Engineer: An arginine, with a glutamate and hydrophobic side chains nearby, stands out at this site on the AIDA repeat-containing protein of Escherichia coli. The binder is a nanobody, numbered sequentially.

Target: EQGAANNILLTNGGVLTVESDTTSAKTQVNAGGREIVKTKATATGTTLTGGEQIIEGVANETTINDGGIQTVSANGEAIKTTINEGGTLTVNDNGKATDIIQNSGAALQTSTANGIEISGTHQYGTFSIAGNLATNVLLENGGNLLV

Starting nanobody: QVQLVESGGGLVQPGGSLRLSCAASGSDFRYIDYGWYRQAPGKQRELVAHIDWLGRTNYADSVKGRFTISRDNAKNTVYLQMNSLKPEDTAVYYCNEGNEGWRVSPSGVTYTYGSWGQGTQVTVSS

Predicted structure:
């Protein structure tokens, strides 16, 4: 039987760990909360409002609001993350983040290191990082690109 | 089944230094927050220093500038460097894994409580 967690609310030090071959849906992560998505696990529809999400597996359709942080760890993949004002997306080495929507005031923190693949759209058009090349990247509100 | 083992305590003269270590096993150390707490005889346990998974730190006012918490993710170990020790620092020091919550696995959903070590004695005496 495959485990799943739906509609979990995380706050004040609460952690949800989604193990390999399991899933979570519609997790709400407020300040002090943390969702950890392990290798071969999938989280869909997580909302980060002051909380943190850490991805070794796959996260689909994550929304990052003010104070929220999504971190894509090695070999993790974020697909269709929306980053709103005050939110942060961090992509570490060998991380992938595709179909990202970077709204005004959203921070992207990453590098051009090998294995990083990022693509998405912000208010000035499409942007990408691949093959150690960054094109049309928008850095605001604490965003950072290490070359 | 997280286990935390503290070490590095001992007897030291005022003004001296000690380095405490907390070895963690059976956890996802890299993504978890840790703290050092202390309890002197007749007193309640108090937070000394806290470090989150990103390395951000917080200290009790009584130890700011003298104590430094750090972590080594490769060794699954948390440290407390204690400098300029005073008699009032005498206490049993405890390592704590403070996060708790749910773990979703193919076999089901389980709840995990935070963990404490057994403690290590620090005595500051002339």
């Amino acid at each position: 039987e495959q485990g799943a967690a739906n509609n979990i609310l995380l706050t004040n030090g609460g952690v949800l760990t989604v193990e390999s071959d399991t899933t979570s849906a519609k997790t709400q992560v407020n300040a002090g909360g943390r969702e950890i998505v392990k290798t071969k696990a999938t989280a869909t529809g997580t909302t980060l409002t002051g909380g943190e999400q850490i991805i070794e597996g796959v996260a689909n359709e994550t929304t990052i609001n003010d104070g929220g942080i999504q971190t894509v760890s090695a070999n993790g993949e974020a697909i269709k993350t929306t980053i709103n004002e005050g939110g942060t997306l961090t992509v570490n080495d060998n991380g992938k983040a595709t179909d990202i929507i970077q709204n005004s005031g959203a921070a992207l923190q990453t590098s051009t290191a090998n294995g990083i693949e990022i693509s998405g759209t912000h208010q000035y058009g499409t942007f990408s990082i691949a093959g150690n090349l960054a094109t049309n990247v928008l850095l605001e509100n604490g965003g950072n690109l290490l070359v | 089944q997280v286990q935390l083992v503290e070490s590095g305590g001992g007897l030291v003269q005022p003004g001296g230094s000690l380095r405490l270590s907390c070895a963690a096993s059976g956890s996802d150390f890299r993504y978890i927050d840790y703290g050092w707490y202390r309890q002197a005889p007749g007193k309640q346990r108090e937070l000394v220093a806290h470090i989150d998974w990103l390395g951000r730190t917080n200290y009790a006012d009584s130890v700011k500038g003298r104590f430094t918490i750090s972590r080594d993710n490769a060794k699954n170990t948390v440290y407390l460097q204690m400098n300029s020790l005073k008699p009032e620092d005498t206490a049993v020091y405890y390592c704590n894994e403070g996060n708790e919550g749910w773990r979703v696995s193919p076999s089901g959903v389980t709840y995990t409580y935070g963990s404490w070590g057994q403690g290590t004695q620090v005595t500051v005496s002339s």

How do they meet?

Analyst: All structures and binding verdicts here are computed, not measured. That arginine, target R34, pairs with binder D33 from CDR1 and lies against W53 from CDR2. CDR3 hydrogen-bonds backbone to backbone with target V15, T17 and E19.

Engineer: Take W53I, L54D and S107R. W53 rests on target R34, I54 and T71 and hydrogen-bonds to E52. L54 grazes that glutamate, and S107 has no lasting contact.

Analyst: Predicted affinity decreases sharply, and the mutant has no reliable docked position. Losing the broad indole or putting an acid beside target E52 could each be responsible.

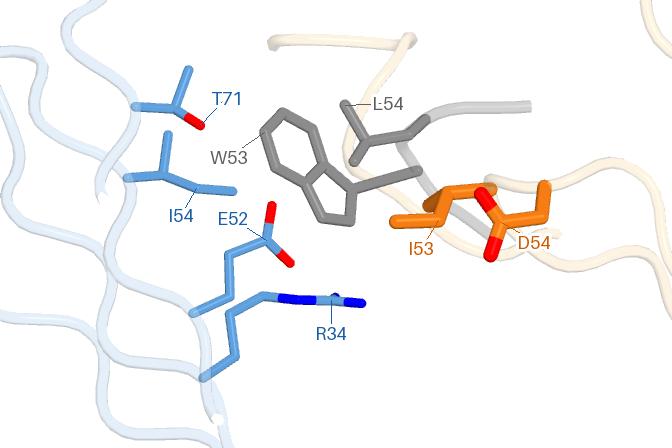
W53I and L54D near target R34, E52, I54 and T71, with old side chains gray, new ones orange and target residues blue. The close-ups each come from a single predicted structure, whose polar contacts are dashed; the text goes by what most predictions agree on, which may be fewer bonds.

Engineer: What about L54V, E100I and S105K? L54 skims target E52, E100 bonds to target V15 through the backbone, and S105 touches target E19.

Analyst: Together they are predicted to be neutral, so the parent sequence stays. V54 loses contact, I100 adds a backbone bond to target G13, and K105 still touches E19. Backbone bonds can survive a side-chain swap, which may explain the tolerance.

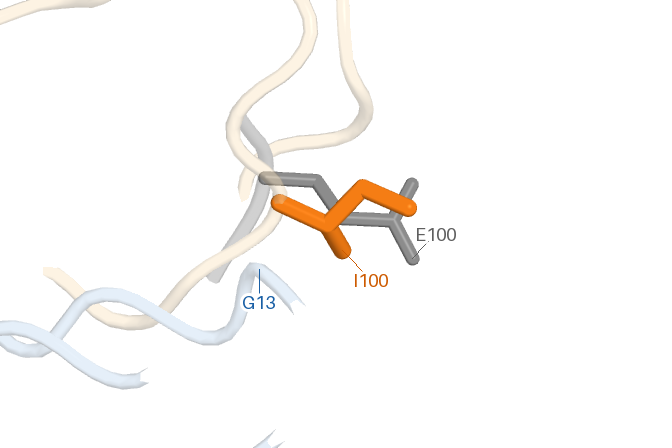
E100I beside target G13.

Engineer: And R103D with S105D? Both positions touch target E19. R103 forms a salt bridge with it and also meets target T17.

Analyst: Computed binding goes down steeply, leaving no trustworthy complex. The added carboxylates would plausibly repel that glutamate.

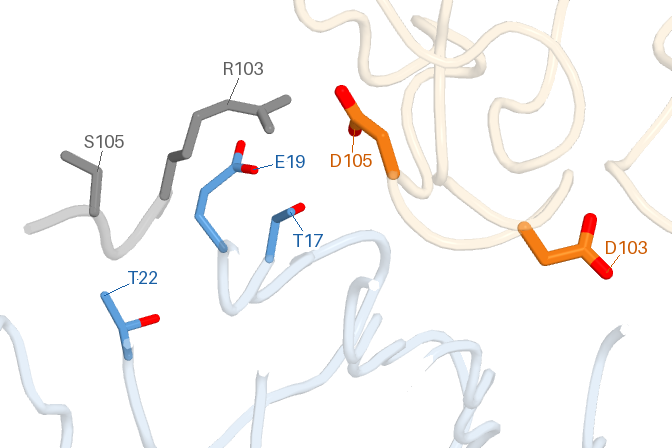
R103D and S105D, laid onto the parent sequence's pose, with target T17, E19 and T22.

Engineer: What does R103I do alone, replacing that same salt-bridging arginine?

Analyst: Predicted affinity is about unchanged, and the mutation is not kept. I103 still leans against target E19, so the salt bridge appears dispensable when a hydrophobic side chain takes its place.

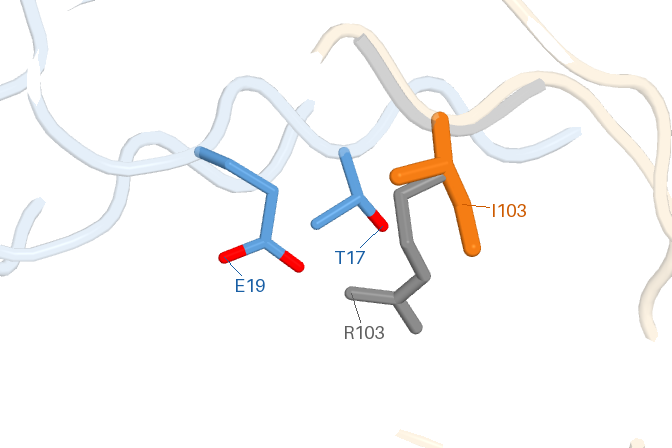
R103I with target T17 and E19.

Engineer: Consider Y31F with S105R. Y31 lies against target I36, I54 and E56, hydrogen-bonds to E56 and S73, and has a backbone bond to R34. S105 touches target E19.

Analyst: This is expected to be a weaker binder. F31 keeps only contact with E56, R105 stays against E19, and binder N99 and E100 let go of target V15. The missing hydroxyl is my suspect, since an earlier mutant tolerates lysine at 105, but it isn't isolated.

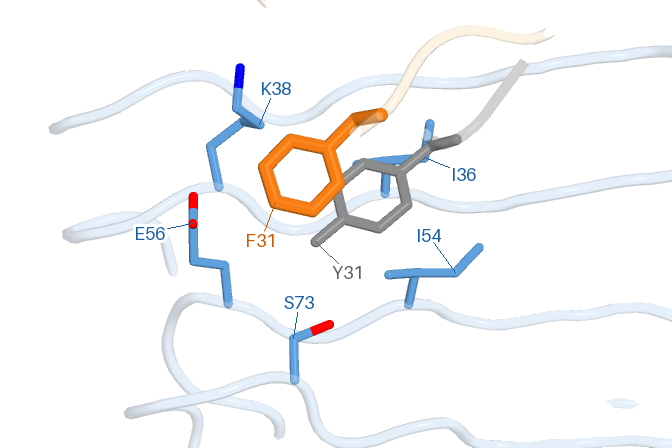
Y31F among target I36, K38, I54, E56 and S73.

Engineer: How about D28Y and Y31H? D28 pairs with target K38 while sitting near the like-charged E19, and Y31 covers target I36 and I54.

Analyst: The pair is predicted to be strongly deleterious, with no dependable placement. Tyrosine cannot form the salt bridge, and histidine is shorter and more polar than the ring it replaces. Either could matter.

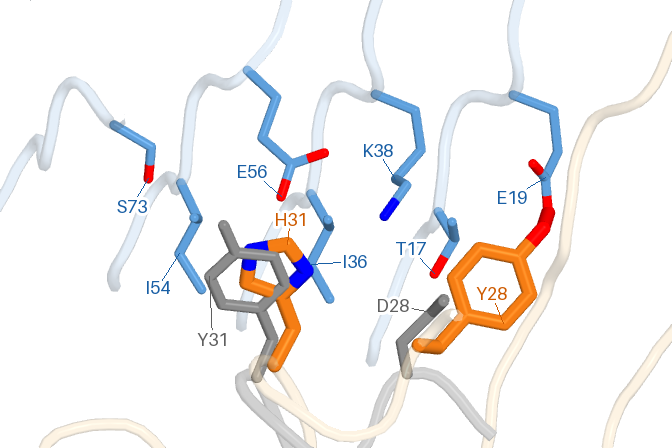
Y31H and D28Y with target T17, E19, I36, K38, I54, E56 and S73.

Engineer: Now Y31S, R103Q and V104I. Y31 reaches target E56, and R103 pairs with target E19. V104 nestles against target G3, A4 and T22, its backbone bonding to T17, E19 and T22.

Analyst: Computed binding falls a long way, and the docking becomes uncertain. Serine gives up the ring and isoleucine may crowd a tight spot, though the mutations can't be separated.

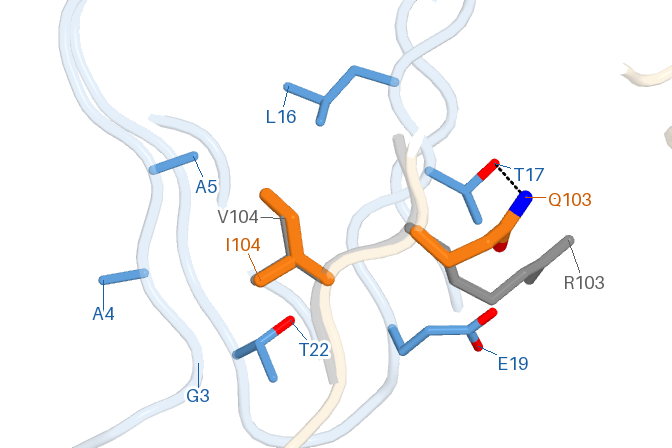
V104I and R103Q with target G3, A4, A5, L16, T17, E19 and T22.

Engineer: What of G98D with E100Y? G98 has no regular contact, and E100 has just its backbone bond to target V15.

Analyst: Predicted affinity increases, and this becomes the parent sequence. Y100 lies over target G13 and G14, hydrogen-bonds to the T11 backbone and adds a backbone bond to G13. Binder Y113 also gains contact with target V15 and T17. Glycines leave backbone exposed, which probably suits a flat ring. D98 makes no steady contact, but may still contribute.

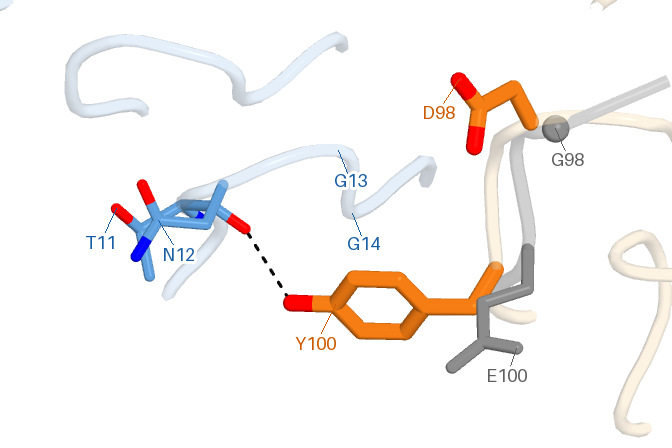
E100Y and G98D with target T11, N12, G13 and G14.

Engineer: From there, Y31Q and V104A? Y31 covers target I36 and I54, and V104 sits against target G3, A4 and T22.

Analyst: A much weaker binder is expected, and no convincing complex emerges. Both mutations remove hydrophobic surface, a likely shared cost.

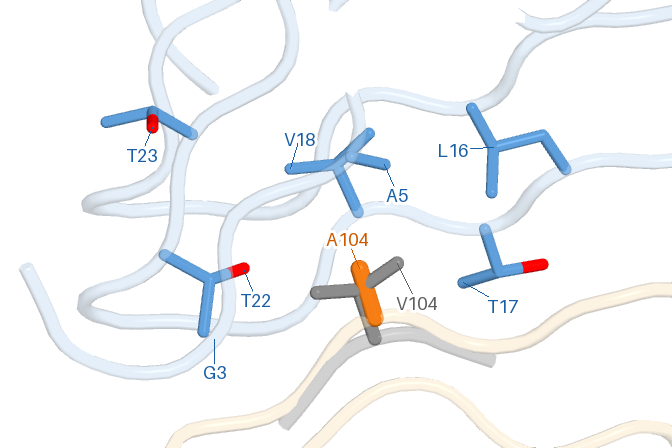
V104A with target G3, A5, L16, T17, V18, T22 and T23.

Engineer: Suppose Y100E comes with S107G. Y100 covers target G13 and G14, while S107 is essentially free.

Analyst: Computed binding goes down. E100 retains only the backbone bond to target V15, binder Y113 loses its contacts, and G107 brushes target Q2. D98 is still present, which points toward the tyrosine as the useful change.

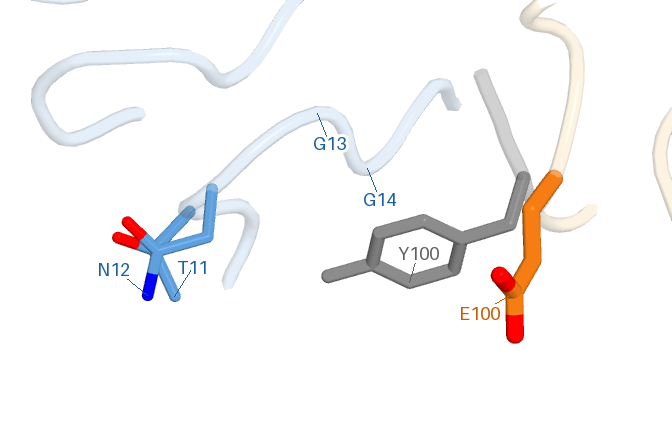
Y100E beside target T11, N12, G13 and G14.

Engineer: And Y100Q alone, replacing the ring over those glycines?

Analyst: It is predicted to be deleterious. Q100 keeps the backbone bonds to target G13 and V15 but loses the glycine packing and the T11 bond. Binder Y113 disengages, and binder R56 loses its salt bridge to target E52. This isolates position 100 and suggests backbone pairing cannot replace the ring.

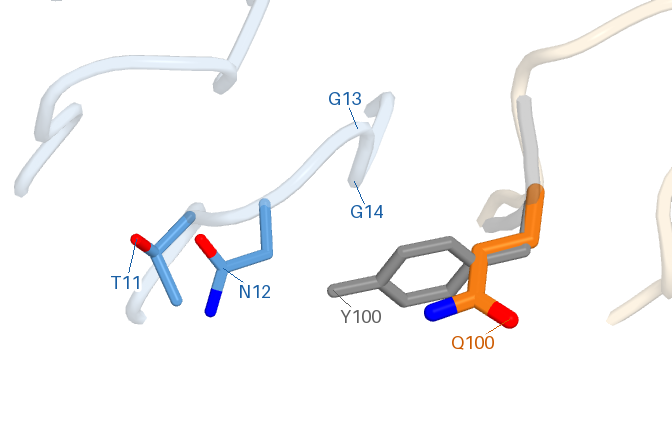
Y100Q beside target T11, N12, G13 and G14.

Engineer: Next are W53F, Y100R and R103S. W53 hydrogen-bonds to target E52, Y100 covers the target's glycines, and R103 pairs with target E19.

Analyst: Predicted affinity drops heavily, without a credible binding mode. Phenylalanine lacks the indole's hydrogen-bond donor, but losing Y100 or R103 could also contribute.

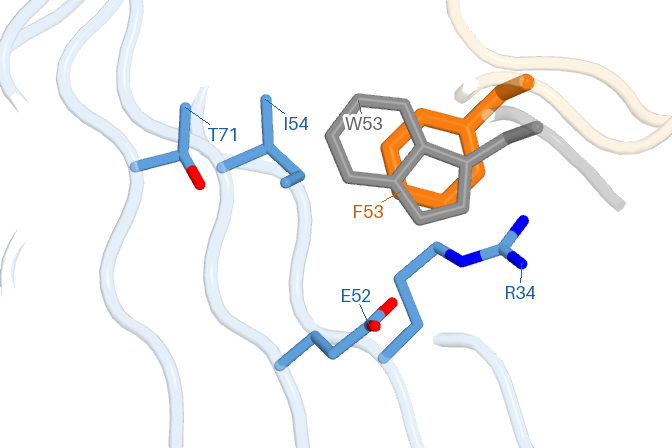
W53F with target R34, E52, I54 and T71.

Engineer: What happens with N99D and S105P? N99 touches target V15 and bonds to the G13 backbone. S105 touches target E19.

Analyst: The mutant is expected to bind far more weakly and cannot be placed with confidence. Aspartate loses the amide donor, and proline may distort the neighboring backbone pairing.

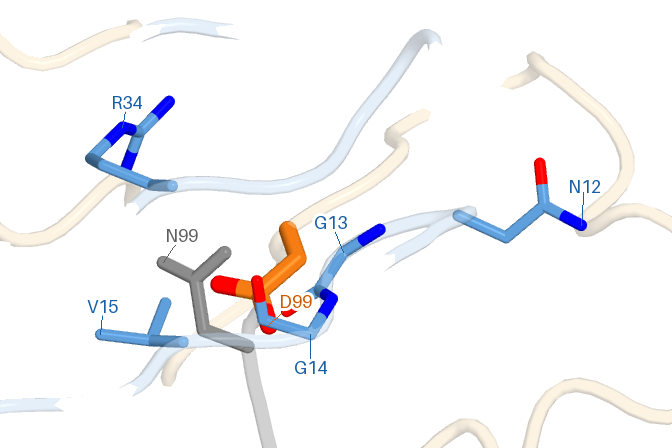
N99D, laid onto the parent sequence's pose, with target N12, G13, G14, V15 and R34.

Engineer: Take Y31T alone. The tyrosine contacts target R34, I36, I54 and E56.

Analyst: That is predicted to be severely deleterious. T31 still touches both isoleucines but loses the bonds to R34 and E56, and binder N99 also loses its contacts. A hydroxyl on a short side chain apparently cannot match tyrosine's reach.

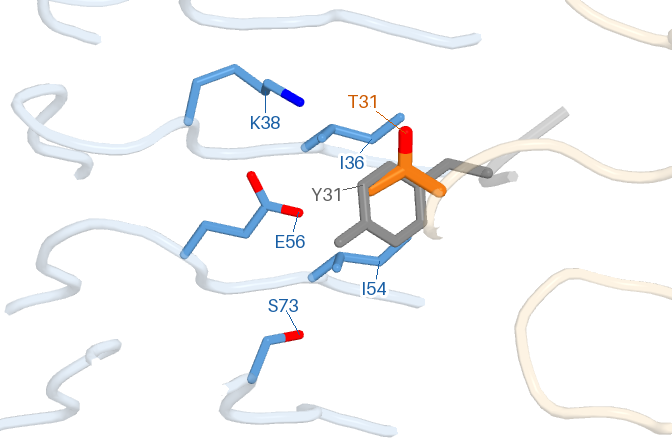
Y31T among target I36, K38, I54, E56 and S73.

Engineer: How do I32L, L54R and G114D fare? I32 rests on target V15, L54 grazes target E52, and G114 has no stable contact.

Analyst: Computed binding goes up, and all three enter the parent sequence. R54 forms a salt bridge with target E52 and lies against I69. L32 lightly touches target V15, R34 and I36, while D114 stays unengaged. Binder N99 loses its contacts, and Y100 its T11 bond. The new charge pair is a plausible cause, though not isolated.

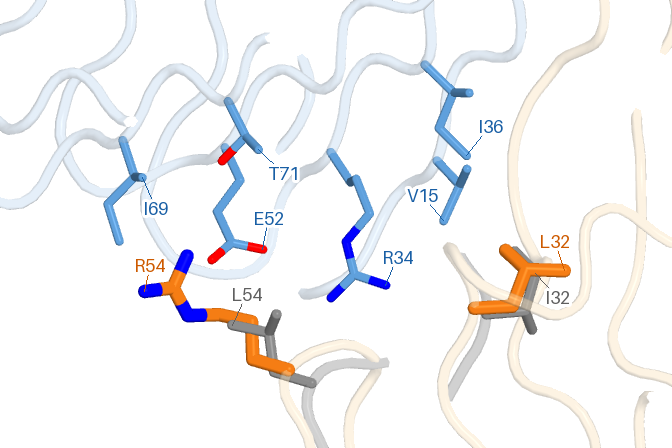
I32L and L54R with target V15, R34, I36, E52, I69 and T71.

Engineer: And D98Y? The aspartate now just brushes target V15.

Analyst: A stronger binder is expected, so Y98 is carried forward. It too only brushes V15, and the contacts don't explain the gain.

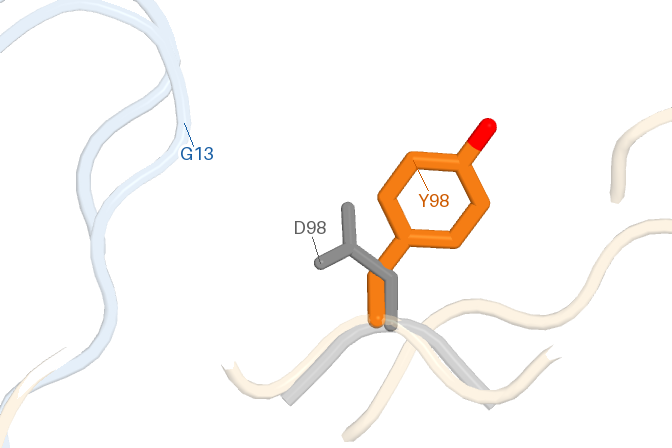
D98Y with target G13.

Engineer: What about Y98R with R103G? Y98 skims target V15, and R103 meets target T17 and E19.

Analyst: Predicted affinity decreases greatly, and the complex is poorly defined. Unlike isoleucine, glycine at 103 offers no packing and may loosen the loop, but losing Y98 could matter too.

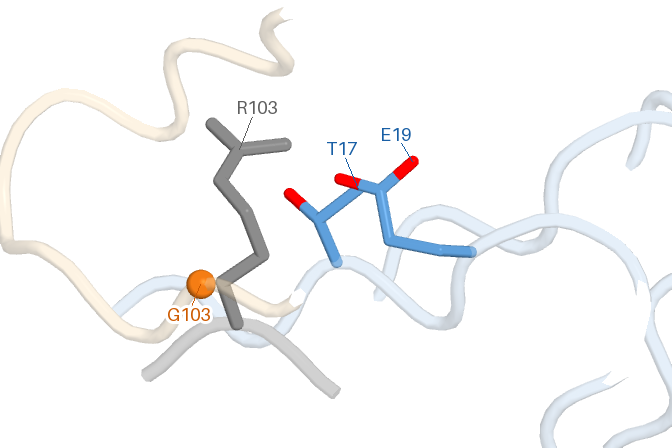
R103G with target T17 and E19.

Engineer: Then D33Q and P106K? D33 pairs with target R34, and P106 rests on target T22.

Analyst: Computed binding goes down substantially. Q33 touches R34 without a salt bridge, and binder R54 loses its own with target E52. K106 gains one with target D21, which apparently cannot offset those losses or the removal of proline.

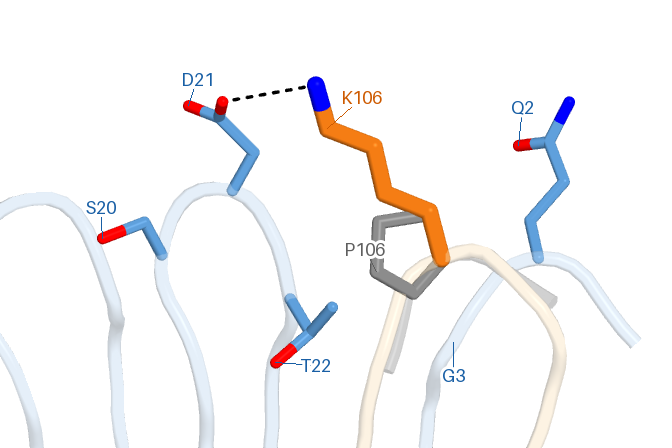
P106K with target Q2, G3, S20, D21 and T22.

Engineer: Which design comes out best?

Analyst: The one carrying I32L, L54R, G98Y, E100Y and G114D. It is predicted to bind far more strongly than the start, with a confidently modelled interface.

Final nanobody: QVQLVESGGGLVQPGGSLRLSCAASGSDFRYLDYGWYRQAPGKQRELVAHIDWRGRTNYADSVKGRFTISRDNAKNTVYLQMNSLKPEDTAVYYCNEYNYGWRVSPSGVTYTYDSWGQGTQVTVSS

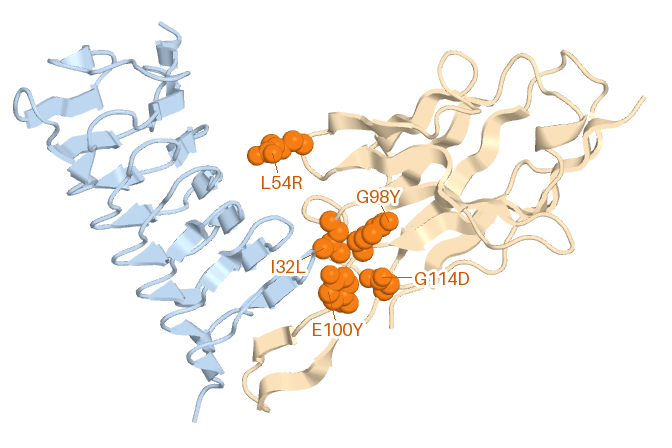
The final complex, target pale blue and binder pale orange, with side chains that differ from the start as orange spheres.

Engineer: So what does this target want?

Analyst: The predictions favor tyrosine at binder position 31, spanning target I36 and I54 to bond with E56. They also favor tyrosines at 98 and 100, although Y98's role is unexplained and Y100's side-chain contacts don't persist in the final model.

CDR3 should keep its backbone pairing with target V15, T17 and E19, through Y100, W102 and V104. Position 103 accepts arginine or isoleucine. With less certainty, because these change only in combinations, the predictions favor a compact valine at 104, tryptophan at 53 against target R34, and complementary charges: binder D28 to target K38, D33 to R34, and R54 to E52.

They argue against shrinking Y31, replacing Y100 with a flexible polar side chain and, more tentatively, placing new acids beside target E19 or E52.